Q: The target is the transcriptional regulator MraZ from Aeromonadales: MFTGLLLSGTNDVSLDLKGRMAIPARYKELIKDESDGQLIVTRSLFDKCLWIYPTSEWENVVESLGALPTITDPLCRTIQRIVLGSAVFCSLDAQGRILIPQELRTEASLEKKAFLIGFNNKFELWSEENFKAQREIDNNLLMDACKSMESHSLLANLKL
The starting design is a 64-residue minibinder: MTQSERFRRQIAFLQGELAEAEATIRYSGDGGAVAHSRTFREYLLQWIAHLRRRLREAERAEAQ

Predicted structure:
């Protein structure tokens, strides 16, 4: 099933002292075409990283968040608070950089060296430390899952 | 549902969120909640402005 924007690839990036980060050149044209150089940065629900969306994809995210039954479901309310409540509007400057606000940099432990990962409809921005820690967790999960991949209903027919 | 209808619904949802943020800024005694709500209000205003531009575009396309 194809569902739209498919970002991929891992990139070494760096933040300057003010928190500006250059978007890798291979993504700049797509971001300009899809969202007129405009991005939304927010907290990840699942990981110690930031999510960065083109505004065209963020429209879909806001629609989904607005449909949650937050009055009666504390988890739905928490999801909105984390993702919607942390969101910041960021634009590419003339040099193809965006400014990551200090509060979000602190939340994700971002310093100078970072990794920007294309991940379907968004980017993930990871500190070097958190990226390496998460890679270890993922490797351990994969080792355990490989023992049961044939019995996993969604993975049984995976072609690699 | 048309694209303009989707944007109108999103704007209405966010206007509700904006009203809540403004109430927190005005009435809450929790300084952390007030500070967060000021930052969130800035985002909401910018995003609503974006959606209003998208709504006008959708209305023009749908009128043709």
């Amino acid at each position: 099933m194809f569902t739209g924007l498919l970002l991929s690839g891992t990139n070494d990036v760096s933040l300057d002292l003010k928190g500006r980060m250059a978007i890798p050149a291979r993504y700049k044209e797509l971001i300009k075409d899809e969202s007129d150089g405009q991005l939304i940065v927010t907290r990840s629900l699942f990981d110690k990283c930031l999510w960065i969306y083109p505004t065209s994809e963020w429209e879909n995210v806001v629609e989904s968040l607005g449909a949650l039954p937050t009055i009666t479901d504390p988890l739905c309310r928490t999801i909105q608070r984390i993702v919607l409540g942390s969101a910041v509007f960021c634009s590419l400057d003339a040099q193809g950089r965006i400014l990551i606000p200090q509060e979000l940099r602190t939340e994700a432990s971002l310093e100078k060296k970072a990794f920007l990962i294309g991940f379907n409809n968004k980017f993930e921005l990871w500190s070097e430390e958190n990226f390496k820690a998460q890679r270890e967790i993922d490797n351990n999960l994969l080792m355990d899952a490989c023992k049961s991949m044939e019995s996993h209903s969604l993975l049984a027919n995976l072609k690699l | 549902m048309t694209q303009s209808e989707r944007f109108r619904r999103q704007i209405a949802f966010l206007q509700g969120e904006l009203a809540e943020a403004e109430a927190t800024i005005r009435y809450s005694g929790d300084g952390g909640a007030v500070a967060h709500s000021r930052t969130f209000r800035e985002y909401l205003l910018q995003w609503i402005a974006h959606l209003r531009r998208r709504l006008r575009e959708a209305e023009r396309a749908e009128a043709q």
How does it sit?

A: All structures and binding effects here are computed predictions, not laboratory measurements. The binder lays two helices against MraZ. On the first, Gln10, Phe13 and Leu14 gather around the target's Val62, while Arg6 pairs with its Glu63. On the second, Phe40, Tyr43 and Trp47 cover a largely nonpolar patch including the target's Trp58, Leu84 and Phe89, while His50 and Arg54 meet its Glu59. Each trial changes one binder residue in the parent, the best design so far.

Q: Does Arg54Tyr raise binding?

A: No, predicted binding falls sharply. Arg54 forms a salt bridge with the target's Glu59, which neutral tyrosine cannot do. The variant has no reliable pose, so its contacts are unknown.

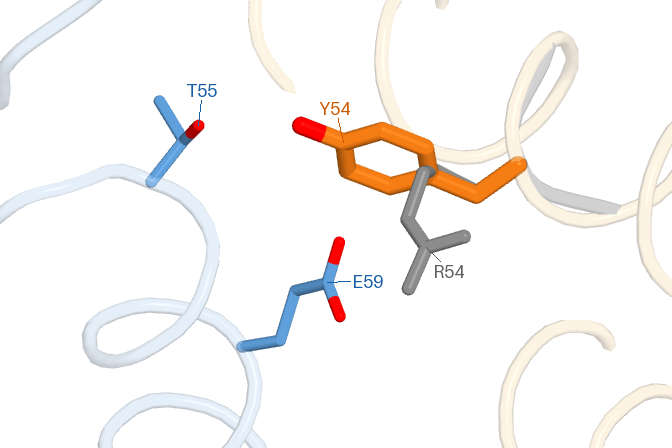
Arg54Tyr overlaid on the parent's pose near target Thr55 and Glu59, with the old side chain gray, the new one orange and target residues blue. In every panel, a dashed line is a polar contact in that particular model; the text counts only contacts that most of the models share.

Q: With Leu14Phe, would the binder hold on more firmly?

A: No, about as firmly as before in the model. Both side chains rest against the target's Val62 and Leu84, so the larger ring finds no new partner. Leu14 stays.

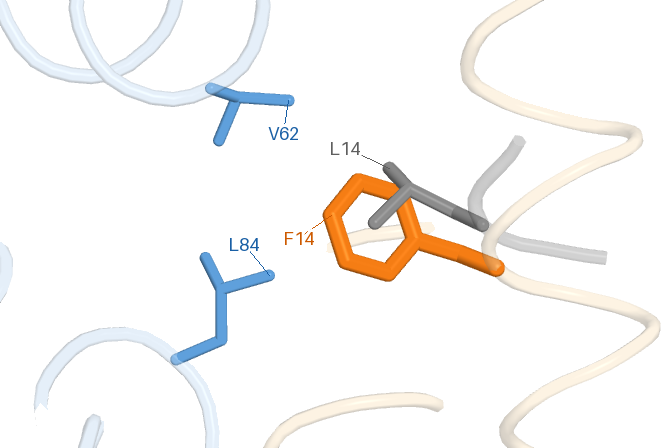
Leu14Phe beside target Val62 and Leu84.

Q: Should I expect Tyr43Arg to leave binding intact, or change it?

A: Expect it to stay roughly intact. Tyr43 hydrogen-bonds to the target's Trp58 and touches Leu84, Ala87 and Val88, whereas arginine keeps only Val88. The contacts don't explain why that costs so little. The parent keeps tyrosine.

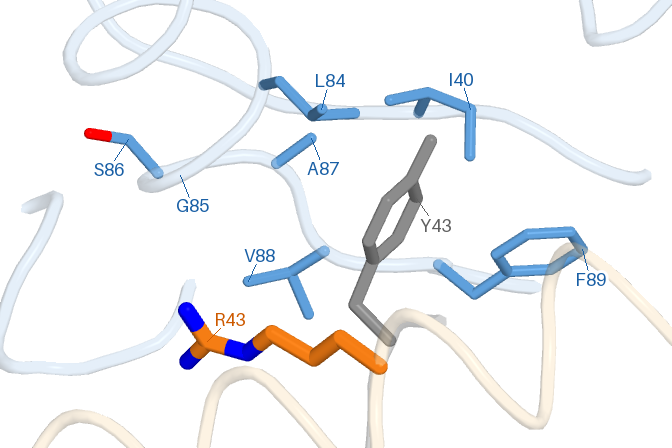
Tyr43Arg among target Leu84, Ala87, Val88 and Phe89.

Q: Can I order Gln10Lys without worrying about losing binding?

A: No, predicted binding drops steeply. Gln10 hydrogen-bonds to the backbone of the target's Glu59 and lies against Val62 and Glu63. Lysine gives no dependable pose. Despite the nearby acids, a charge may be hard to bury beside Val62.

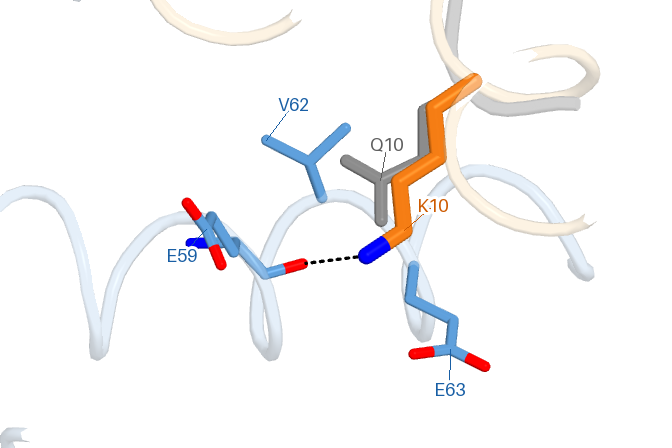
Gln10Lys near target Glu59, Val62 and Glu63.

Q: Does Glu17Met strengthen or weaken the complex?

A: It does neither in the prediction. Glu17, on the first helix, only grazes the target's Gln80 and Leu84. Methionine settles against Leu84, but the binder's Tyr43 loses that same contact, perhaps offsetting the gain. Glu17 remains.

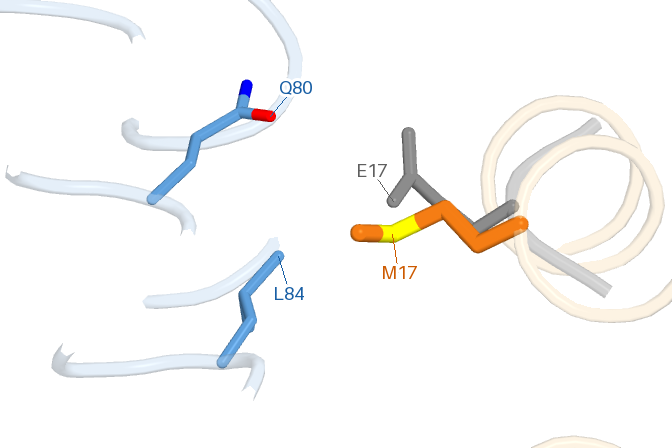
Glu17Met beside target Gln80 and Leu84.

Q: Say whether Arg6Gln raises binding.

A: It doesn't; computed binding is flat. Arg6's salt bridge with the target's Glu63 disappears, and glutamine hardly reaches that residue. The binder's Arg9 takes over the bridge, which probably compensates. Arg6 is retained.

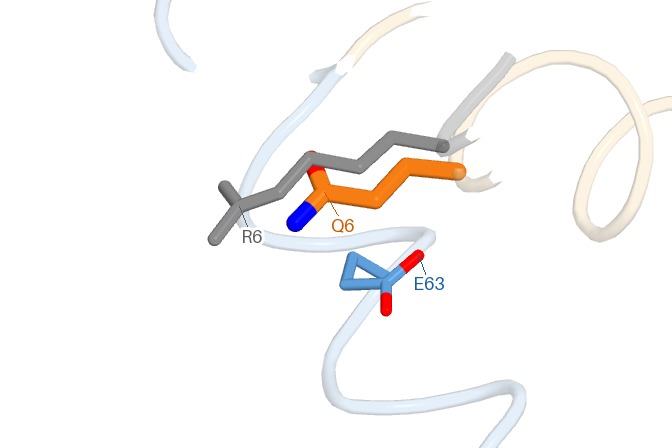
Arg6Gln near target Glu63.

Q: Would Arg54Asp give a firmer hold?

A: No, a far weaker one is predicted, with no trustworthy pose. Aspartate puts a negative charge where arginine paired with the target's Glu59, plausibly turning attraction into repulsion.

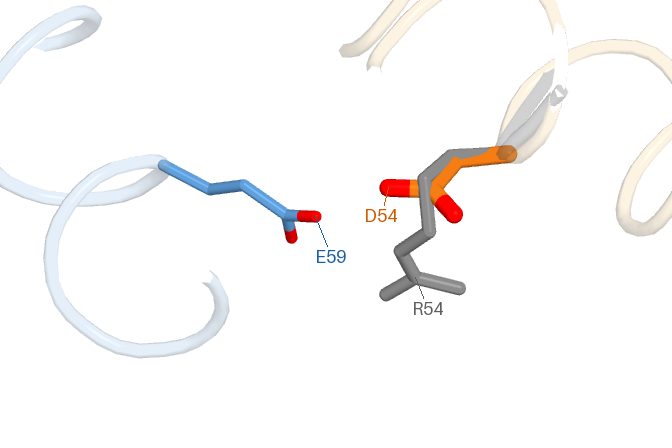
Arg54Asp overlaid on the parent's pose beside target Glu59.

Q: Should I expect Arg54His to preserve binding, or alter it?

A: Expect it to become much worse, again without a settled pose. Histidine is shorter than arginine and mostly uncharged. All three replacements suggest that the target's Glu59 needs a long, positive partner here.

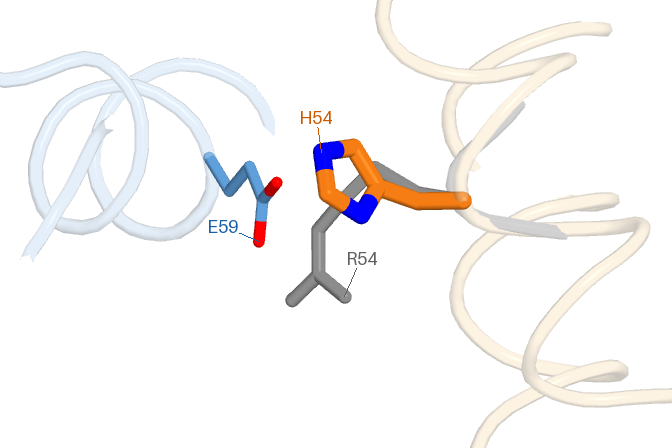
Arg54His overlaid on the parent's pose beside target Glu59.

Q: Can I order Gln10Met without risking binding?

A: Yes, predicted binding improves, and this becomes the parent. Methionine gives up the backbone hydrogen bond but still lies against the target's Val62 and Glu63. A flexible, nonpolar chain probably suits that spot better than glutamine or lysine. Elsewhere, the binder's Glu17 and Glu20 gain salt bridges to the target's Arg77, and Arg6 hydrogen-bonds to its Asn60, which may also help.

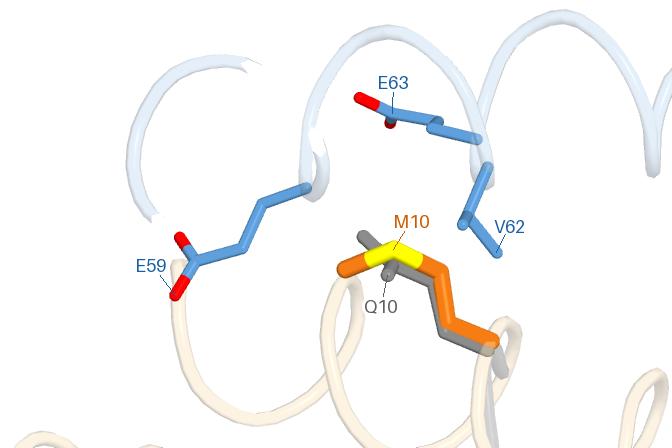
Gln10Met near target Glu59, Val62 and Glu63.

Q: Does Arg6Tyr make the complex stronger or weaker?

A: Much weaker, by prediction, and its pose is uncertain. In this parent, Arg6 bridges the target's Glu59 and Glu63 and hydrogen-bonds to Asn60. Tyrosine loses the charge, but the earlier parent tolerated neutral glutamine, so the rigid ring may also be at fault.

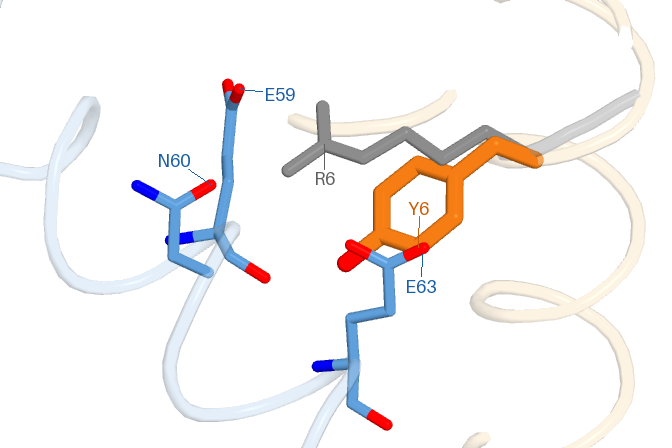
Arg6Tyr overlaid on the parent's pose near target Glu59, Asn60 and Glu63.

Q: Say whether Phe40Tyr improves binding.

A: It doesn't; modelled binding holds level. Either ring covers the target's Leu84 and Gly85, and the added hydroxyl gains no hydrogen bond to MraZ. Phe40 stays.

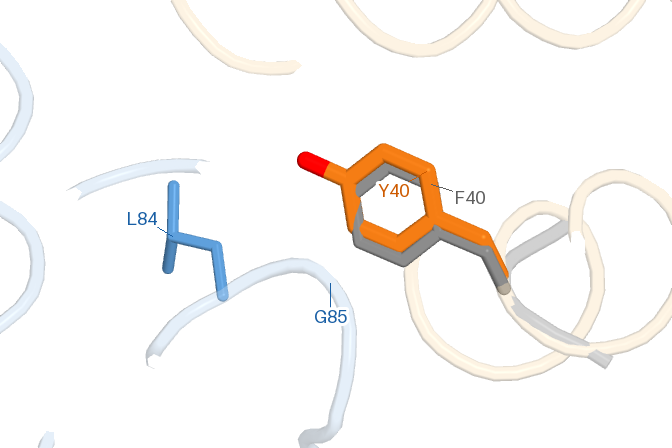
Phe40Tyr against target Leu84 and Gly85.

Q: Would the binder grip more tightly with Phe13Arg?

A: No, less tightly in the model. Phe13 spans the target's Val62, Gly66, Gln80 and Leu84, while arginine keeps only Gly66. The neighboring Leu14 also loses its contacts, suggesting that the ring supports a shared hydrophobic cluster.

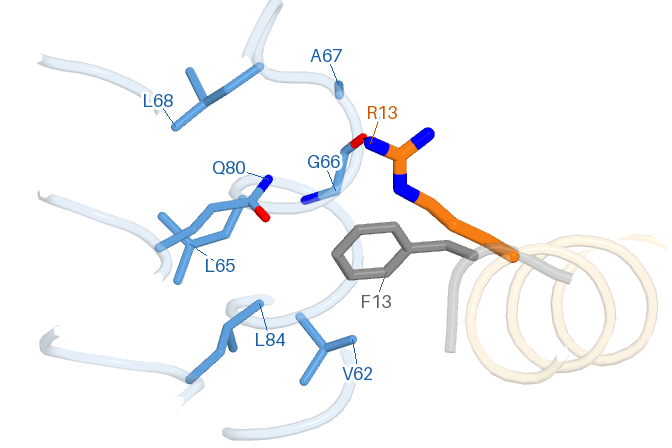
Phe13Arg among target Val62, Gly66, Gln80 and Leu84.

Q: Should I expect Arg6Lys to leave binding as it is?

A: No, expect a change for the worse. Lysine still touches the target's Glu63, but loses both salt bridges and the hydrogen bond to Asn60. Charge alone seems insufficient, since arginine's broad tip can engage several partners at once.

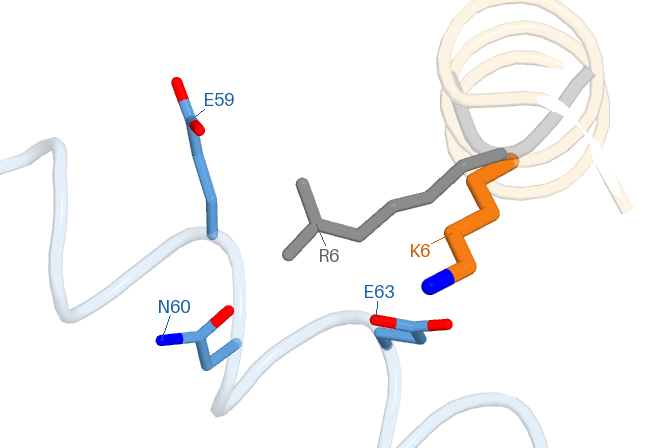
Arg6Lys near target Glu59, Asn60 and Glu63.

Q: Is Leu14Trp safe to order without losing binding?

A: No, binding is predicted to drop. Tryptophan keeps leucine's contacts with the target's Val62 and Leu84, but the binder's Met10 and Phe13 both come off Val62. The site apparently has room for phenylalanine, while the double ring crowds its neighbors.

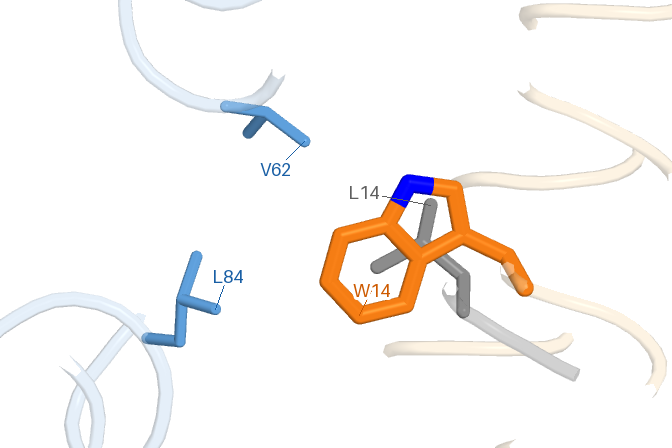
Leu14Trp beside target Val62 and Leu84.

Q: Does Tyr43Trp strengthen or weaken the complex?

A: It weakens the modelled complex. Tryptophan reaches the target's Ile40, Val88 and Phe89, but leaves Trp58 and Leu84. Arginine also lost the Trp58 hydrogen bond, at little cost in the earlier parent, so awkward bulk is the likelier cause.

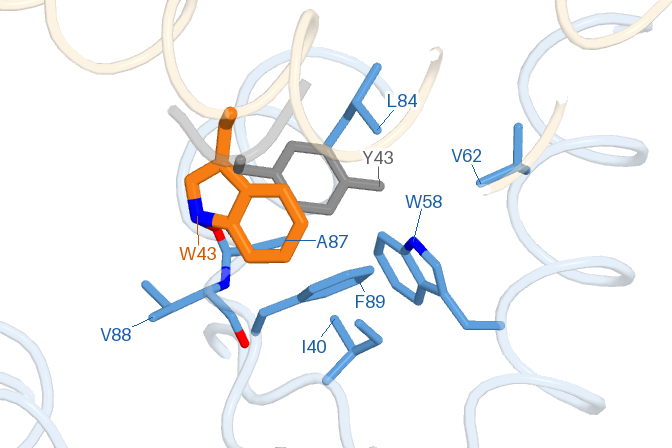
Tyr43Trp among target Ile40, Trp58, Leu84, Val88 and Phe89.

Q: Does Thr39Arg raise binding?

A: It does in the prediction, and it joins Met10 in the parent. Thr39, on the second helix, has no lasting contact with MraZ. The longer arginine forms a salt bridge with the target's Glu103, apparently extending the interface without disturbing the rest.

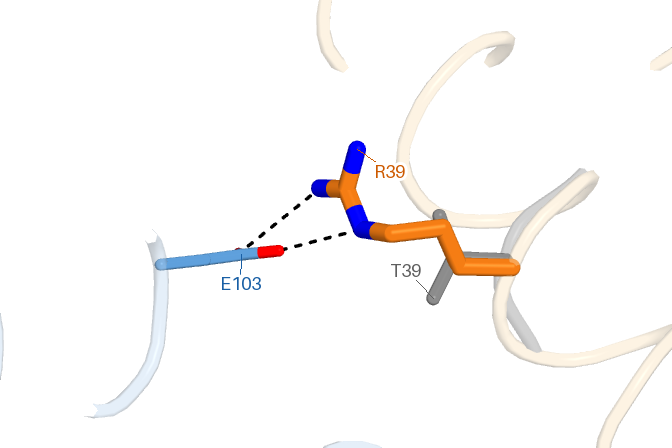
Thr39Arg near target Glu103.

Q: With Trp47Met, would the binder hold on more firmly?

A: Yes, much more firmly in the model, and the change is carried forward. Trp47 touches the target's Ile40, Thr55, Trp58, Glu59, Val62 and Phe89, while methionine keeps just Trp58 and Phe89. However, the binder's Phe13 now reaches the target's Leu65, and Tyr43 reaches its Phe89. The slimmer, flexible chain may let both helices seat better.

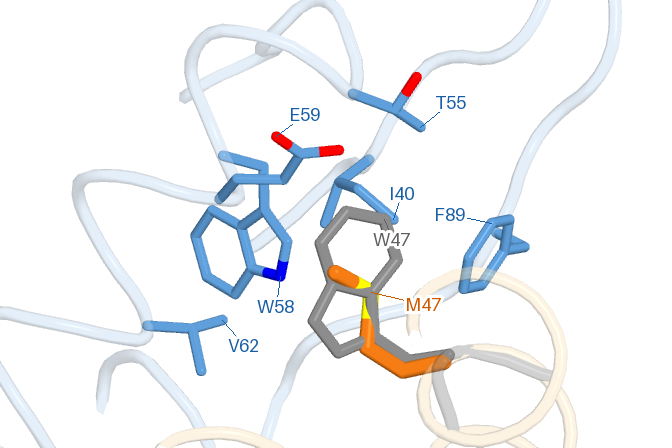
Trp47Met among target Trp58, Glu59, Val62 and Phe89.

Q: Should I expect Phe13Gln to leave binding intact, or change it?

A: Expect a large change for the worse. Glutamine hydrogen-bonds to the backbone of the target's Gly66, but abandons Val62, Leu65, Gln80 and Leu84. The binder's salt bridges to the target's Arg77 also vanish. As with arginine, a polar side chain seems unable to replace the ring's hydrophobic cover.

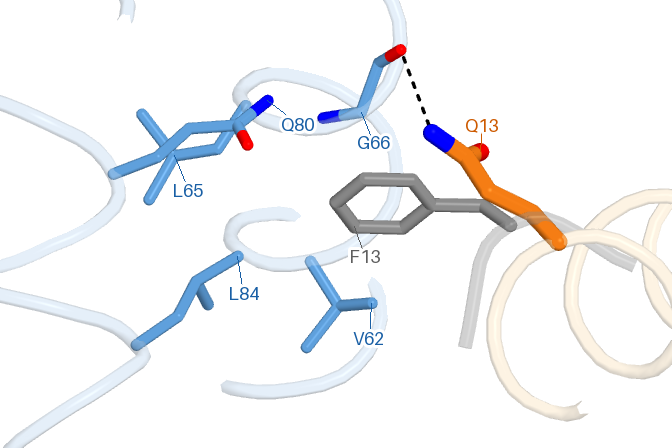
Phe13Gln among target Val62, Leu65, Gly66, Gln80 and Leu84.

Q: Which design comes out best?

A: The one carrying Gln10Met + Thr39Arg + Trp47Met, which is predicted to bind far better than the start, with a confidently modelled interface: MTQSERFRRMIAFLQGELAEAEATIRYSGDGGAVAHSRRFREYLLQMIAHLRRRLREAERAEAQ

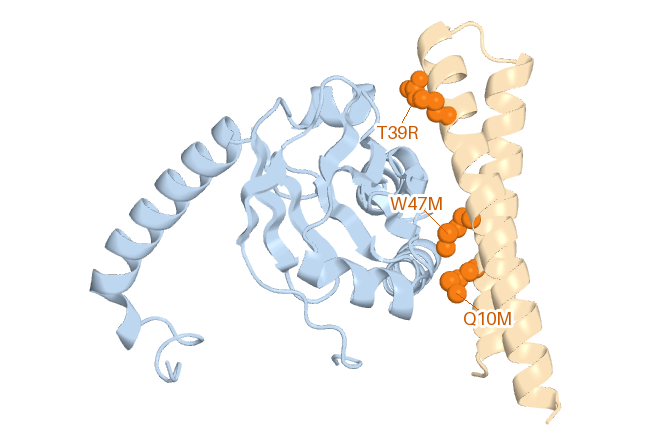
The whole final complex, with the target pale blue, the binder pale orange and the side chains that differ from the start as orange spheres.

Q: What does this target want from a binder?

A: The predictions favor a well-fitted hydrophobic center. Binder positions 10, 13 and 14 cover the target's surface around Val62 and Leu84, with flexible methionine at 10, an aromatic ring at 13, and leucine or phenylalanine at 14. On the second helix, phenylalanine or tyrosine serves at 40, while Tyr43 and Met47 meet the target's Trp58 and Phe89.

Around that center, they favor arginines facing acids: binder Arg54 to target Glu59, Arg39 to Glu103, and Arg6 to Glu63. The binder's Glu17 and Glu20 complement the target's Arg77, though no trial isolates those bridges.

They disfavor polar replacements at 13, lysine at 10, lysine or tyrosine at 6, and giving up arginine at 54. They also argue against tryptophan at 14, 43 and 47, where a smaller side chain fares better each time.